The target is a ketosteroid isomerase homolog from Actinomycetes, possibly one domain of a larger protein. Its site combines a helical stretch, neighboring loops and a strand-lined pocket with both aromatic and acidic side chains.

Target sequence: MTPQQAADRLLAAFAAHDTAGYFACFAGDATFLFHTTPGLLRSRSDYEQLWYGWESDGFRVLSCTSSDQDMRVYGDTAIFTHSVRTIVFSDGAEQTLTERETIVFRHDGDQWLAVHEHLSGDPS

The binder is a nanobody, which begins as: QVQLVESGGGSVQAGGSLRLSCAASGNLRFIDMMGWFRQAPGKEREGVAALGIYDGATYYADSVKGRFTVSLDNAKNTVYLQMNSLKPEDTALYYCAAKLESRWGSPSPFGGMHYWGQGTQVTVSA

Predicted complex (target, then binder):
Amino acid sequence: MTPQQAADRLLAAFAAHDTAGYFACFAGDATFLFHTTPGLLRSRSDYEQLWYGWESDGFRVLSCTSSDQDMRVYGDTAIFTHSVRTIVFSDGAEQTLTERETIVFRHDGDQWLAVHEHLSGDPS
Amino acid sequence: QVQLVESGGGSVQAGGSLRLSCAASGNLRFIDMMGWFRQAPGKEREGVAALGIYDGATYYADSVKGRFTVSLDNAKNTVYLQMNSLKPEDTALYYCAAKLESRWGSPSPFGGMHYWGQGTQVTVSA
């Protein structure tokens, strides 16, 4: 598996709202920094708890379009950056977000797992 | 994995007061908002009062402004609803609710509640 294939797998699972497939792309000790939450999520389990809670109120990812992708490989670490346009159903309505995202992958056996995601607002 | 347990309901005459409590337990780390809803027989559930955990902002339905106060005891993870000047139309089953932090913004203080208590009955007689 290449780092680009790992990124493609993660994005496809997210865009399809494939919850099991999406979280399988992350290491258990992955960390997440979202501009819309007040602090660092310190594990995949922390993010899963939020996600399952959102799902209980009807949350779904409806589409996700990635652009301006860049992949840089530094030994067993890869840094992926891109711009995303995401449409979700949440709180009874569709919402559109434009964001920039960094995902750090770590080589782990025959695969690359995401170990960190940083999400920020698009300055445009 | 959040449990919400309401208490403090009961019967009171019009003009009286009651204080509801909502004890929260479980993994509360990601709770963004807590609030109170009510449902009278034959009516839809409606938001009554809500409180932002991080900013302390409070929100009230127009029908209860000036009579009800929502507050939080962080040390006890307990949200209160002080109900003064009660009216027969306040008779309802009162629910505590909690909202998780959202990655996609949360446009309404009463929308998108992820956890609910079982409810406590408030009855106001004329």

Numbering runs sequentially along each chain and follows no antibody scheme. All structures and effects on binding here are a model's predictions, not measurements. Each mutant is made from, and compared with, the best design so far, called the template. Edits are always to the binder.

The Asn27→Arg + Gly111→Pro mutant is predicted to associate about as readily as the template. In CDR1, Arg27 keeps the hydrogen bond to target Gln49 and adds a salt bridge to Asp46, while CDR3 position 111 only grazes target Asp91 either way. Elsewhere, binder Leu100 and Arg103 lose packing against target Trp54 and Phe14, respectively, perhaps offsetting the gain. Neither edit is kept.

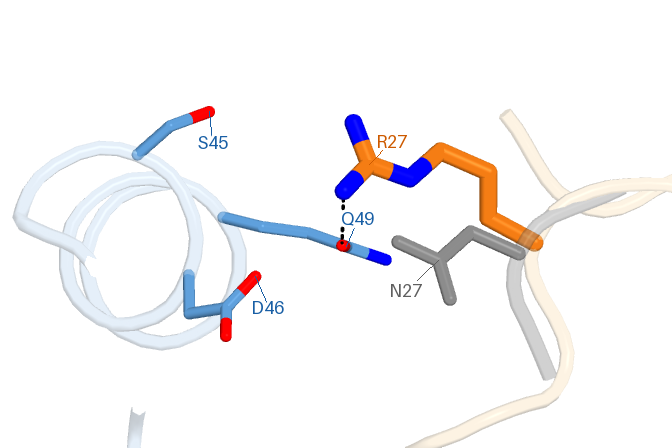
Asn27→Arg beside target Ser45, Asp46 and Gln49, with the old side chain gray, the new one orange and the target's residues blue. Each close-up shows one of several predicted models, with close polar atoms joined by dashes; a bond that most other predictions lack is treated as absent in the text.

Introduce Ser102→Ala and you get a predicted decline in binding. This CDR3 serine hydrogen-bonds to target Thr36 through its backbone, and the mutant cannot be placed reliably. Alanine has the same backbone, so the contacts leave the loss unexplained, though the hydroxyl may help shape the loop. Serine stays.

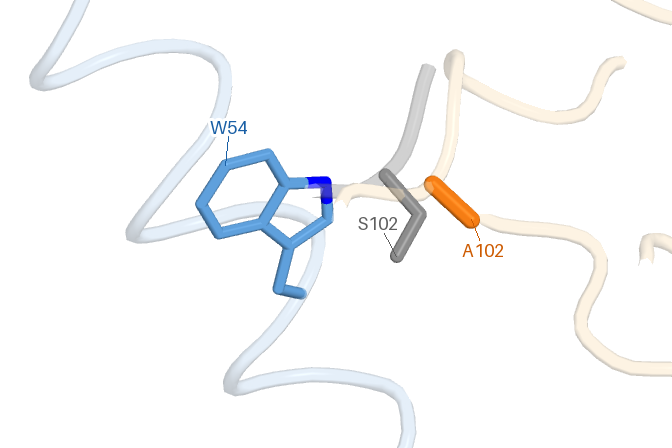
Ser102→Ala near target Trp54.

Judged against the template, Lys99→Arg + Pro107→Arg confers improved binding in the model. Both positions are in CDR3, and neither starts with a steady target contact. Arg99 still has none, but Arg107 packs against target Asp91. A positive charge beside that acid is a plausible benefit, although the edits cannot be credited separately. Both enter the template.

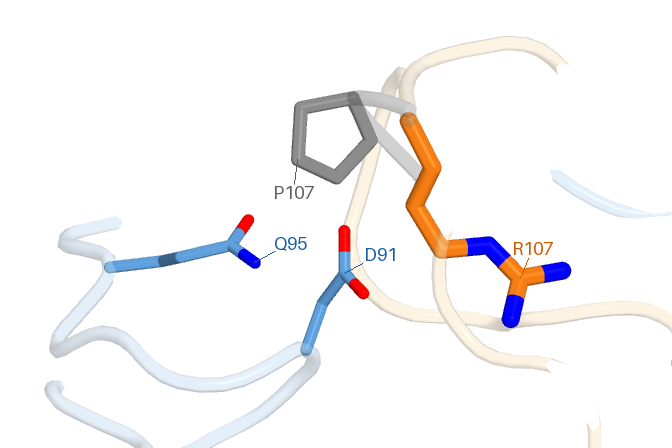
Pro107→Arg with target Asp91 and Gln95.

It seems that Trp104→Phe + Gly112→Ser is favorable to predicted binding. At CDR3 position 104, the smaller ring keeps target Phe14, Trp54, Phe59 and Val88, and trades Ser90 for the greasier Trp51 and Leu97. Ser112 retains glycine's backbone hydrogen bond to target Asp91 and adds side-chain bonds to Asp57 and Asp91. Binder Arg103 also picks up a salt bridge to target Glu101. Better packing, the new hydroxyl or both could be responsible, and the pair is carried forward.

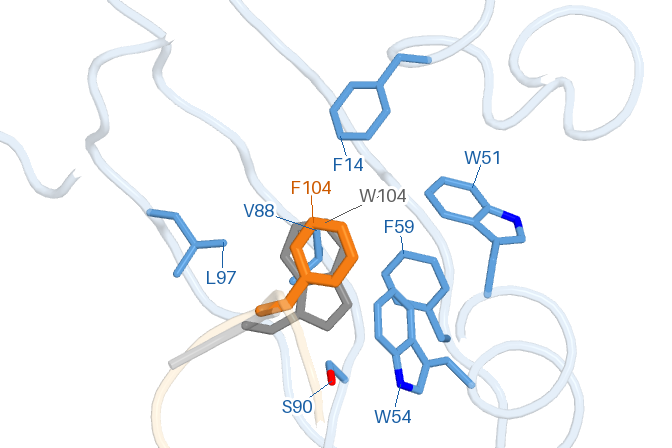
Trp104→Phe among target Phe14, Trp51, Trp54, Phe59, Val88, Ser90 and Leu97.

Computed affinity following Arg107→Lys is roughly maintained. Lysine merely brushes target Asp91, where arginine packed against it, so that close packing appears dispensable. The shared positive charge may be enough. The template keeps arginine.

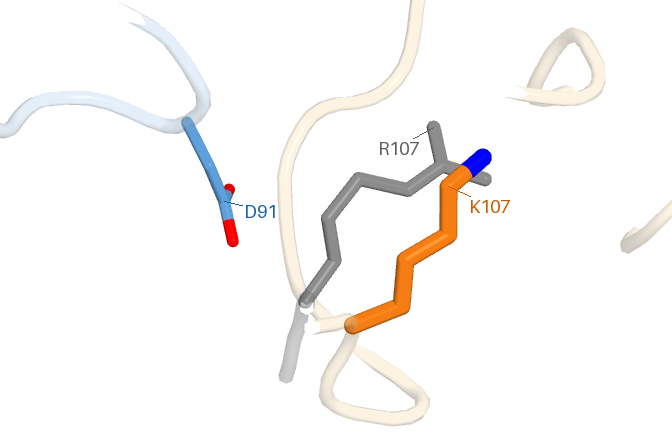
Arg107→Lys next to target Asp91.

The Arg103→Leu mutant is predicted to associate less readily than the template. This CDR3 arginine reaches into the target's pocket, packing against Phe14, Phe34, Trp54 and Leu119, hydrogen-bonding to Tyr22, Tyr47 and Thr36, and forming salt bridges with Glu101 and Glu117. Leucine touches only Trp54 and Phe59. The pose shifts, with CDR1 gaining contacts while binder Tyr54 and Leu100 lose some. The pocket seems to need a long side chain with a charged tip, so arginine stays.

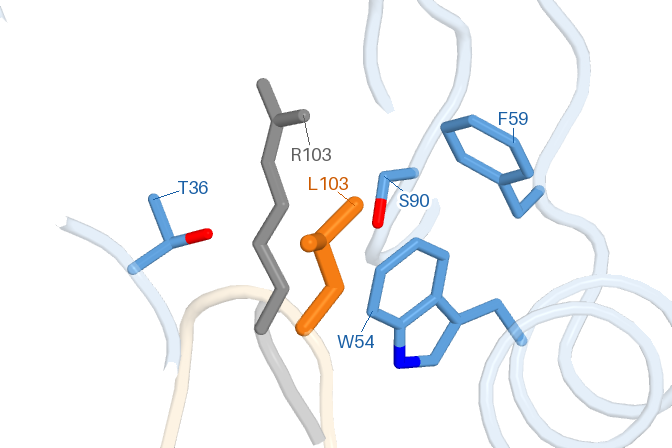
Arg103→Leu with target Thr36, Trp54, Phe59 and Ser90, the old binder laid onto the new pose.

Introduce Leu100→Phe + Gly105→Tyr and predicted binding falls steeply. In the template's CDR3, Leu100 lies against target Leu50, Gly53 and Trp54, and Gly105 skims Gln95 and Leu97. With both rings present, the model finds no dependable arrangement. Crowding is a reasonable guess, but either edit could be the cause, and both are dropped.

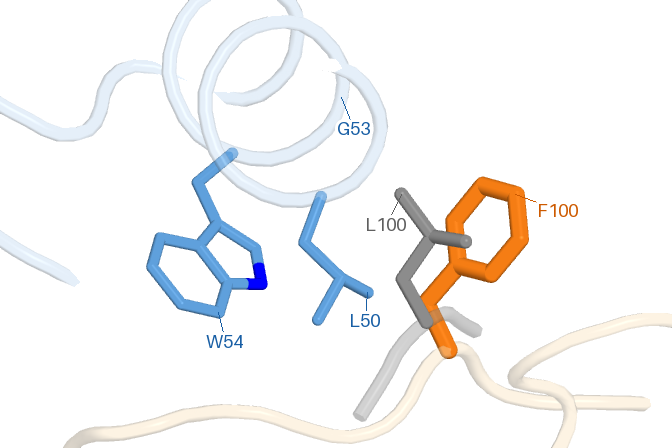
Leu100→Phe by target Leu50, Gly53 and Trp54.

Judged against the template, Glu101→Asp confers greatly diminished binding in the model. This CDR3 residue keeps its packing on target Thr37 and its backbone hydrogen bond to Trp54, losing only Pro38. So small a contact change hardly explains so large a drop. Glutamate's extra methylene may matter for seating the loop, and it is retained.

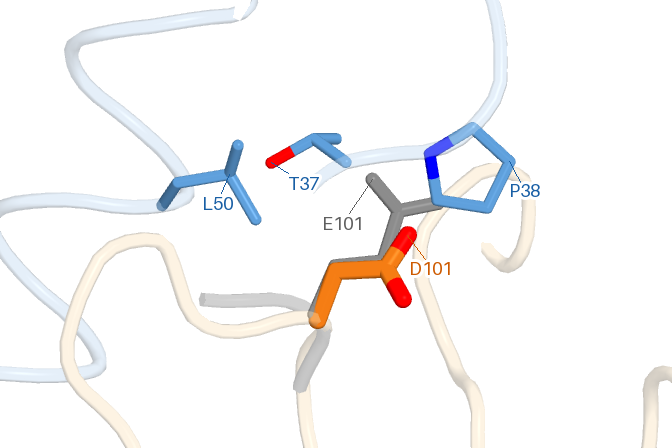
Glu101→Asp of the binder with target Thr37, Pro38 and Leu50.

It seems that Tyr54→Leu is of little consequence for predicted binding. Both side chains at this CDR2 position rest on target Pro38, and binder Phe30 gains a contact with target Gln49. Proline offers a small nonpolar surface, which leucine apparently covers well enough. The template is unchanged.

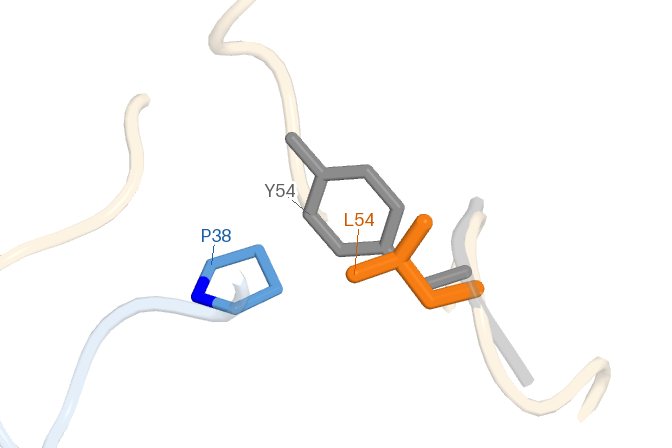
Tyr54→Leu of the binder against target Pro38.

Expected affinity following Asn27→Thr + Arg103→Pro decreases. Thr27 gives up the hydrogen bond to target Gln49. Pro103 keeps only Trp54 of arginine's partners, and neighboring Phe104 loses target Phe14 and Trp51. The leucine result makes the vacated pocket the likelier cause, though Thr27 may contribute. Both edits are discarded.

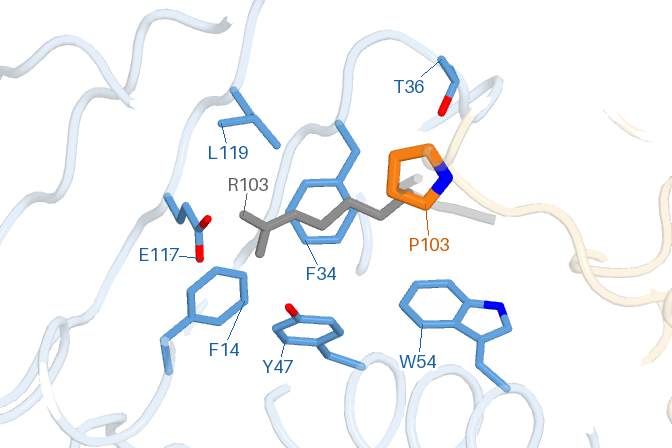
Arg103→Pro with target Phe14, Phe34, Thr36, Tyr47, Trp54, Glu117 and Leu119.

The Leu100→Tyr mutant is predicted to associate less readily than the template. Tyrosine still covers target Leu50 and Gly53 but exchanges Trp54 for Gln49. A large ring may sit awkwardly against this helix, which would also fit the earlier mutant containing Phe100. Leucine remains.

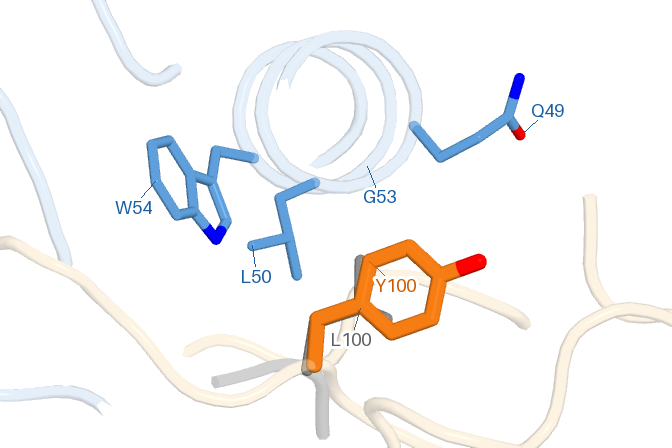
Leu100→Tyr along target Gln49, Leu50, Gly53 and Trp54.

Introduce Gly105→Pro and the model gives an improvement in binding. Where glycine made only glancing contact, proline packs against target Leu97 and its backbone hydrogen-bonds to Gln95. Its compact ring may also stiffen CDR3 in a useful shape. Binder Phe30, Glu101 and Arg107 gain contacts with target Gln49, Leu50 and Asp91, respectively. Meanwhile Leu100 loses target Trp54, and Arg103 loses target Leu119 and the salt bridge to Glu101, so not every contact is essential. Pro105 joins the template.

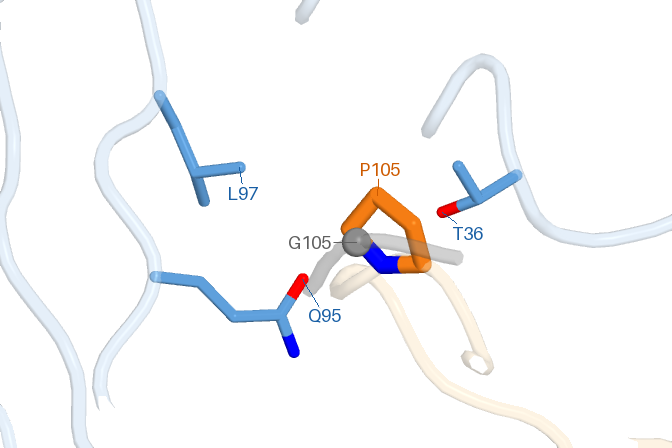
Gly105→Pro near target Thr36, Gln95 and Leu97.

Judged against the template, Phe30→Leu + Ser108→Asn confers diminished predicted binding. In CDR1, Leu30 keeps target Asp46, Gln49 and Leu50 but no longer reaches Leu41. In CDR3, Asn108 loses serine's faint contact with target Asp91. Reduced nonpolar coverage at position 30 is a plausible cause, though it is not isolated. Neither edit is adopted.

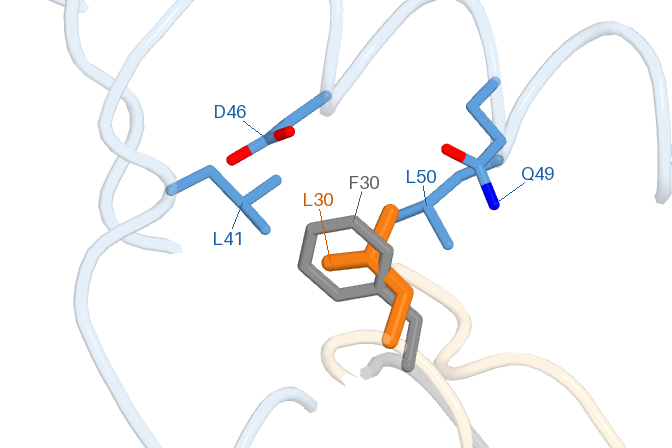
Phe30→Leu with target Leu41, Asp46, Gln49 and Leu50.

It seems that Phe30→Lys + Arg103→Tyr is strongly unfavorable to modelled binding. No trustworthy pose emerges, so the new contacts are unknown. Lysine puts a charge where phenylalanine covered target Leu41 and Leu50, and tyrosine cannot replace arginine's salt bridge to target Glu117. Either could be costly, and the template stands.

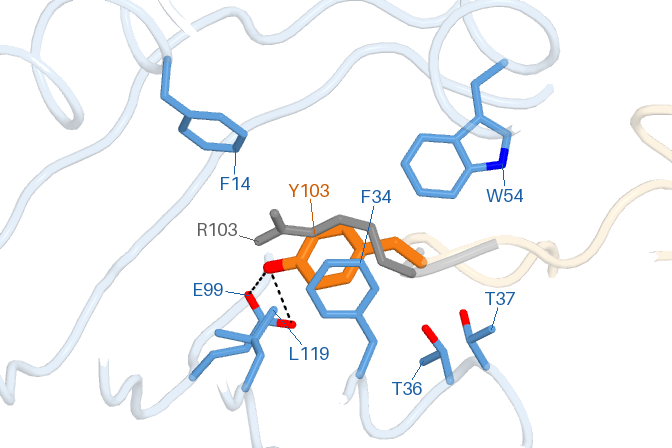
Arg103→Tyr with target Phe14, Phe34, Thr36, Thr37, Trp54, Glu99 and Leu119.

Computed affinity following His114→Gln is about the same as the template's. This CDR3 position swaps packing on target Trp54 for Asp57, and binder Arg107 loses a hydrogen bond to the backbone of target Asp91. Either polar side chain seems acceptable here, and histidine is kept.

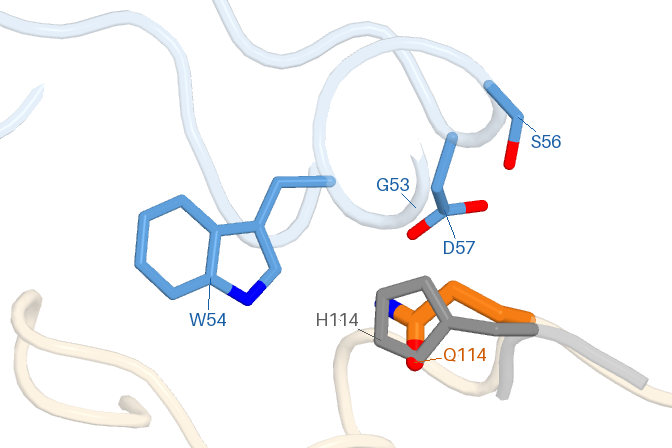
His114→Gln beside target Gly53, Trp54, Ser56 and Asp57.

The Phe30→Asn + Ser106→Met mutant is predicted to associate less readily than the template. Small, polar Asn30 holds only target Leu50, giving up Leu41, Asp46 and Gln49. In CDR3, Met106 packs against target Asp91, which serine scarcely reached, though a nonpolar side chain offers an acid little. The loss again points toward Phe30 without proving its role, and neither edit is kept.

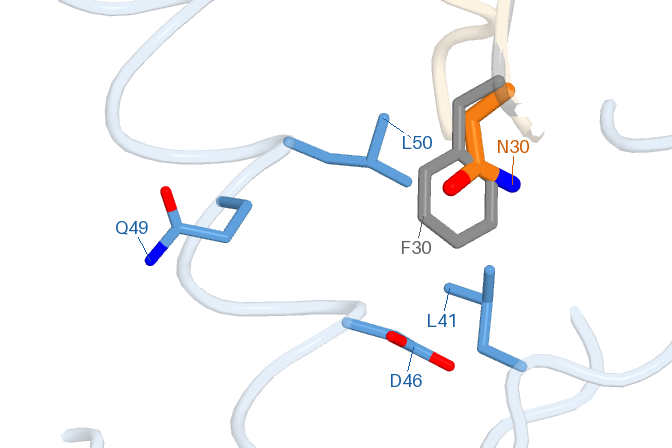
Phe30→Asn with target Leu41, Asp46, Gln49 and Leu50.

The best design overall carries Lys99→Arg + Trp104→Phe + Gly105→Pro + Pro107→Arg + Gly112→Ser. It is predicted to bind far better than the starting nanobody, with moderate confidence in the modelled interface.

Final sequence: QVQLVESGGGSVQAGGSLRLSCAASGNLRFIDMMGWFRQAPGKEREGVAALGIYDGATYYADSVKGRFTVSLDNAKNTVYLQMNSLKPEDTALYYCAARLESRFPSRSPFGSMHYWGQGTQVTVSA

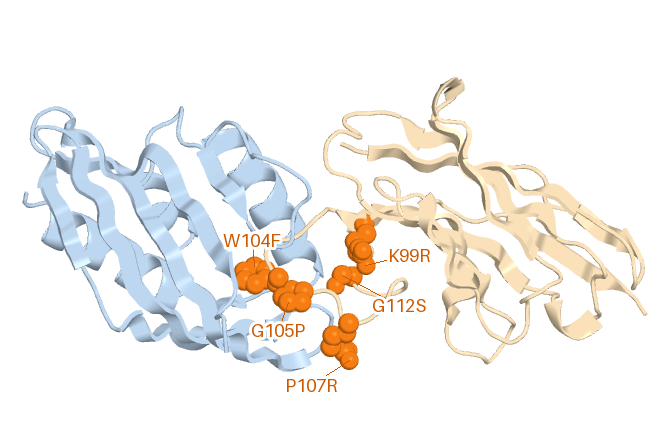
The whole final complex, with the target pale blue, the binder pale orange and the side chains that differ from the start as orange spheres.

The predictions favor a binder whose CDR3 carries the interface. It should put arginine at 103, packing among the target's pocket aromatics while reaching Tyr22, Tyr47 and Glu117. Around it, the model prefers leucine at 100 against the helix, full-length glutamate at 101, serine at 102 and proline at 105 against target Leu97.

Other preferences rest on paired edits and are less certain: phenylalanine at 104 among target Trp54, Phe59 and Val88, a positive residue at 107 and serine at 112 beside target Asp91, and phenylalanine at 30 over target Leu41 and Leu50. Binder positions 54 and 114 tolerate the substitutions tried. The predictions argue against uncharged residues at 103, aromatic rings at 100, trimming 101 or 102, and probably smaller or polar residues at 30.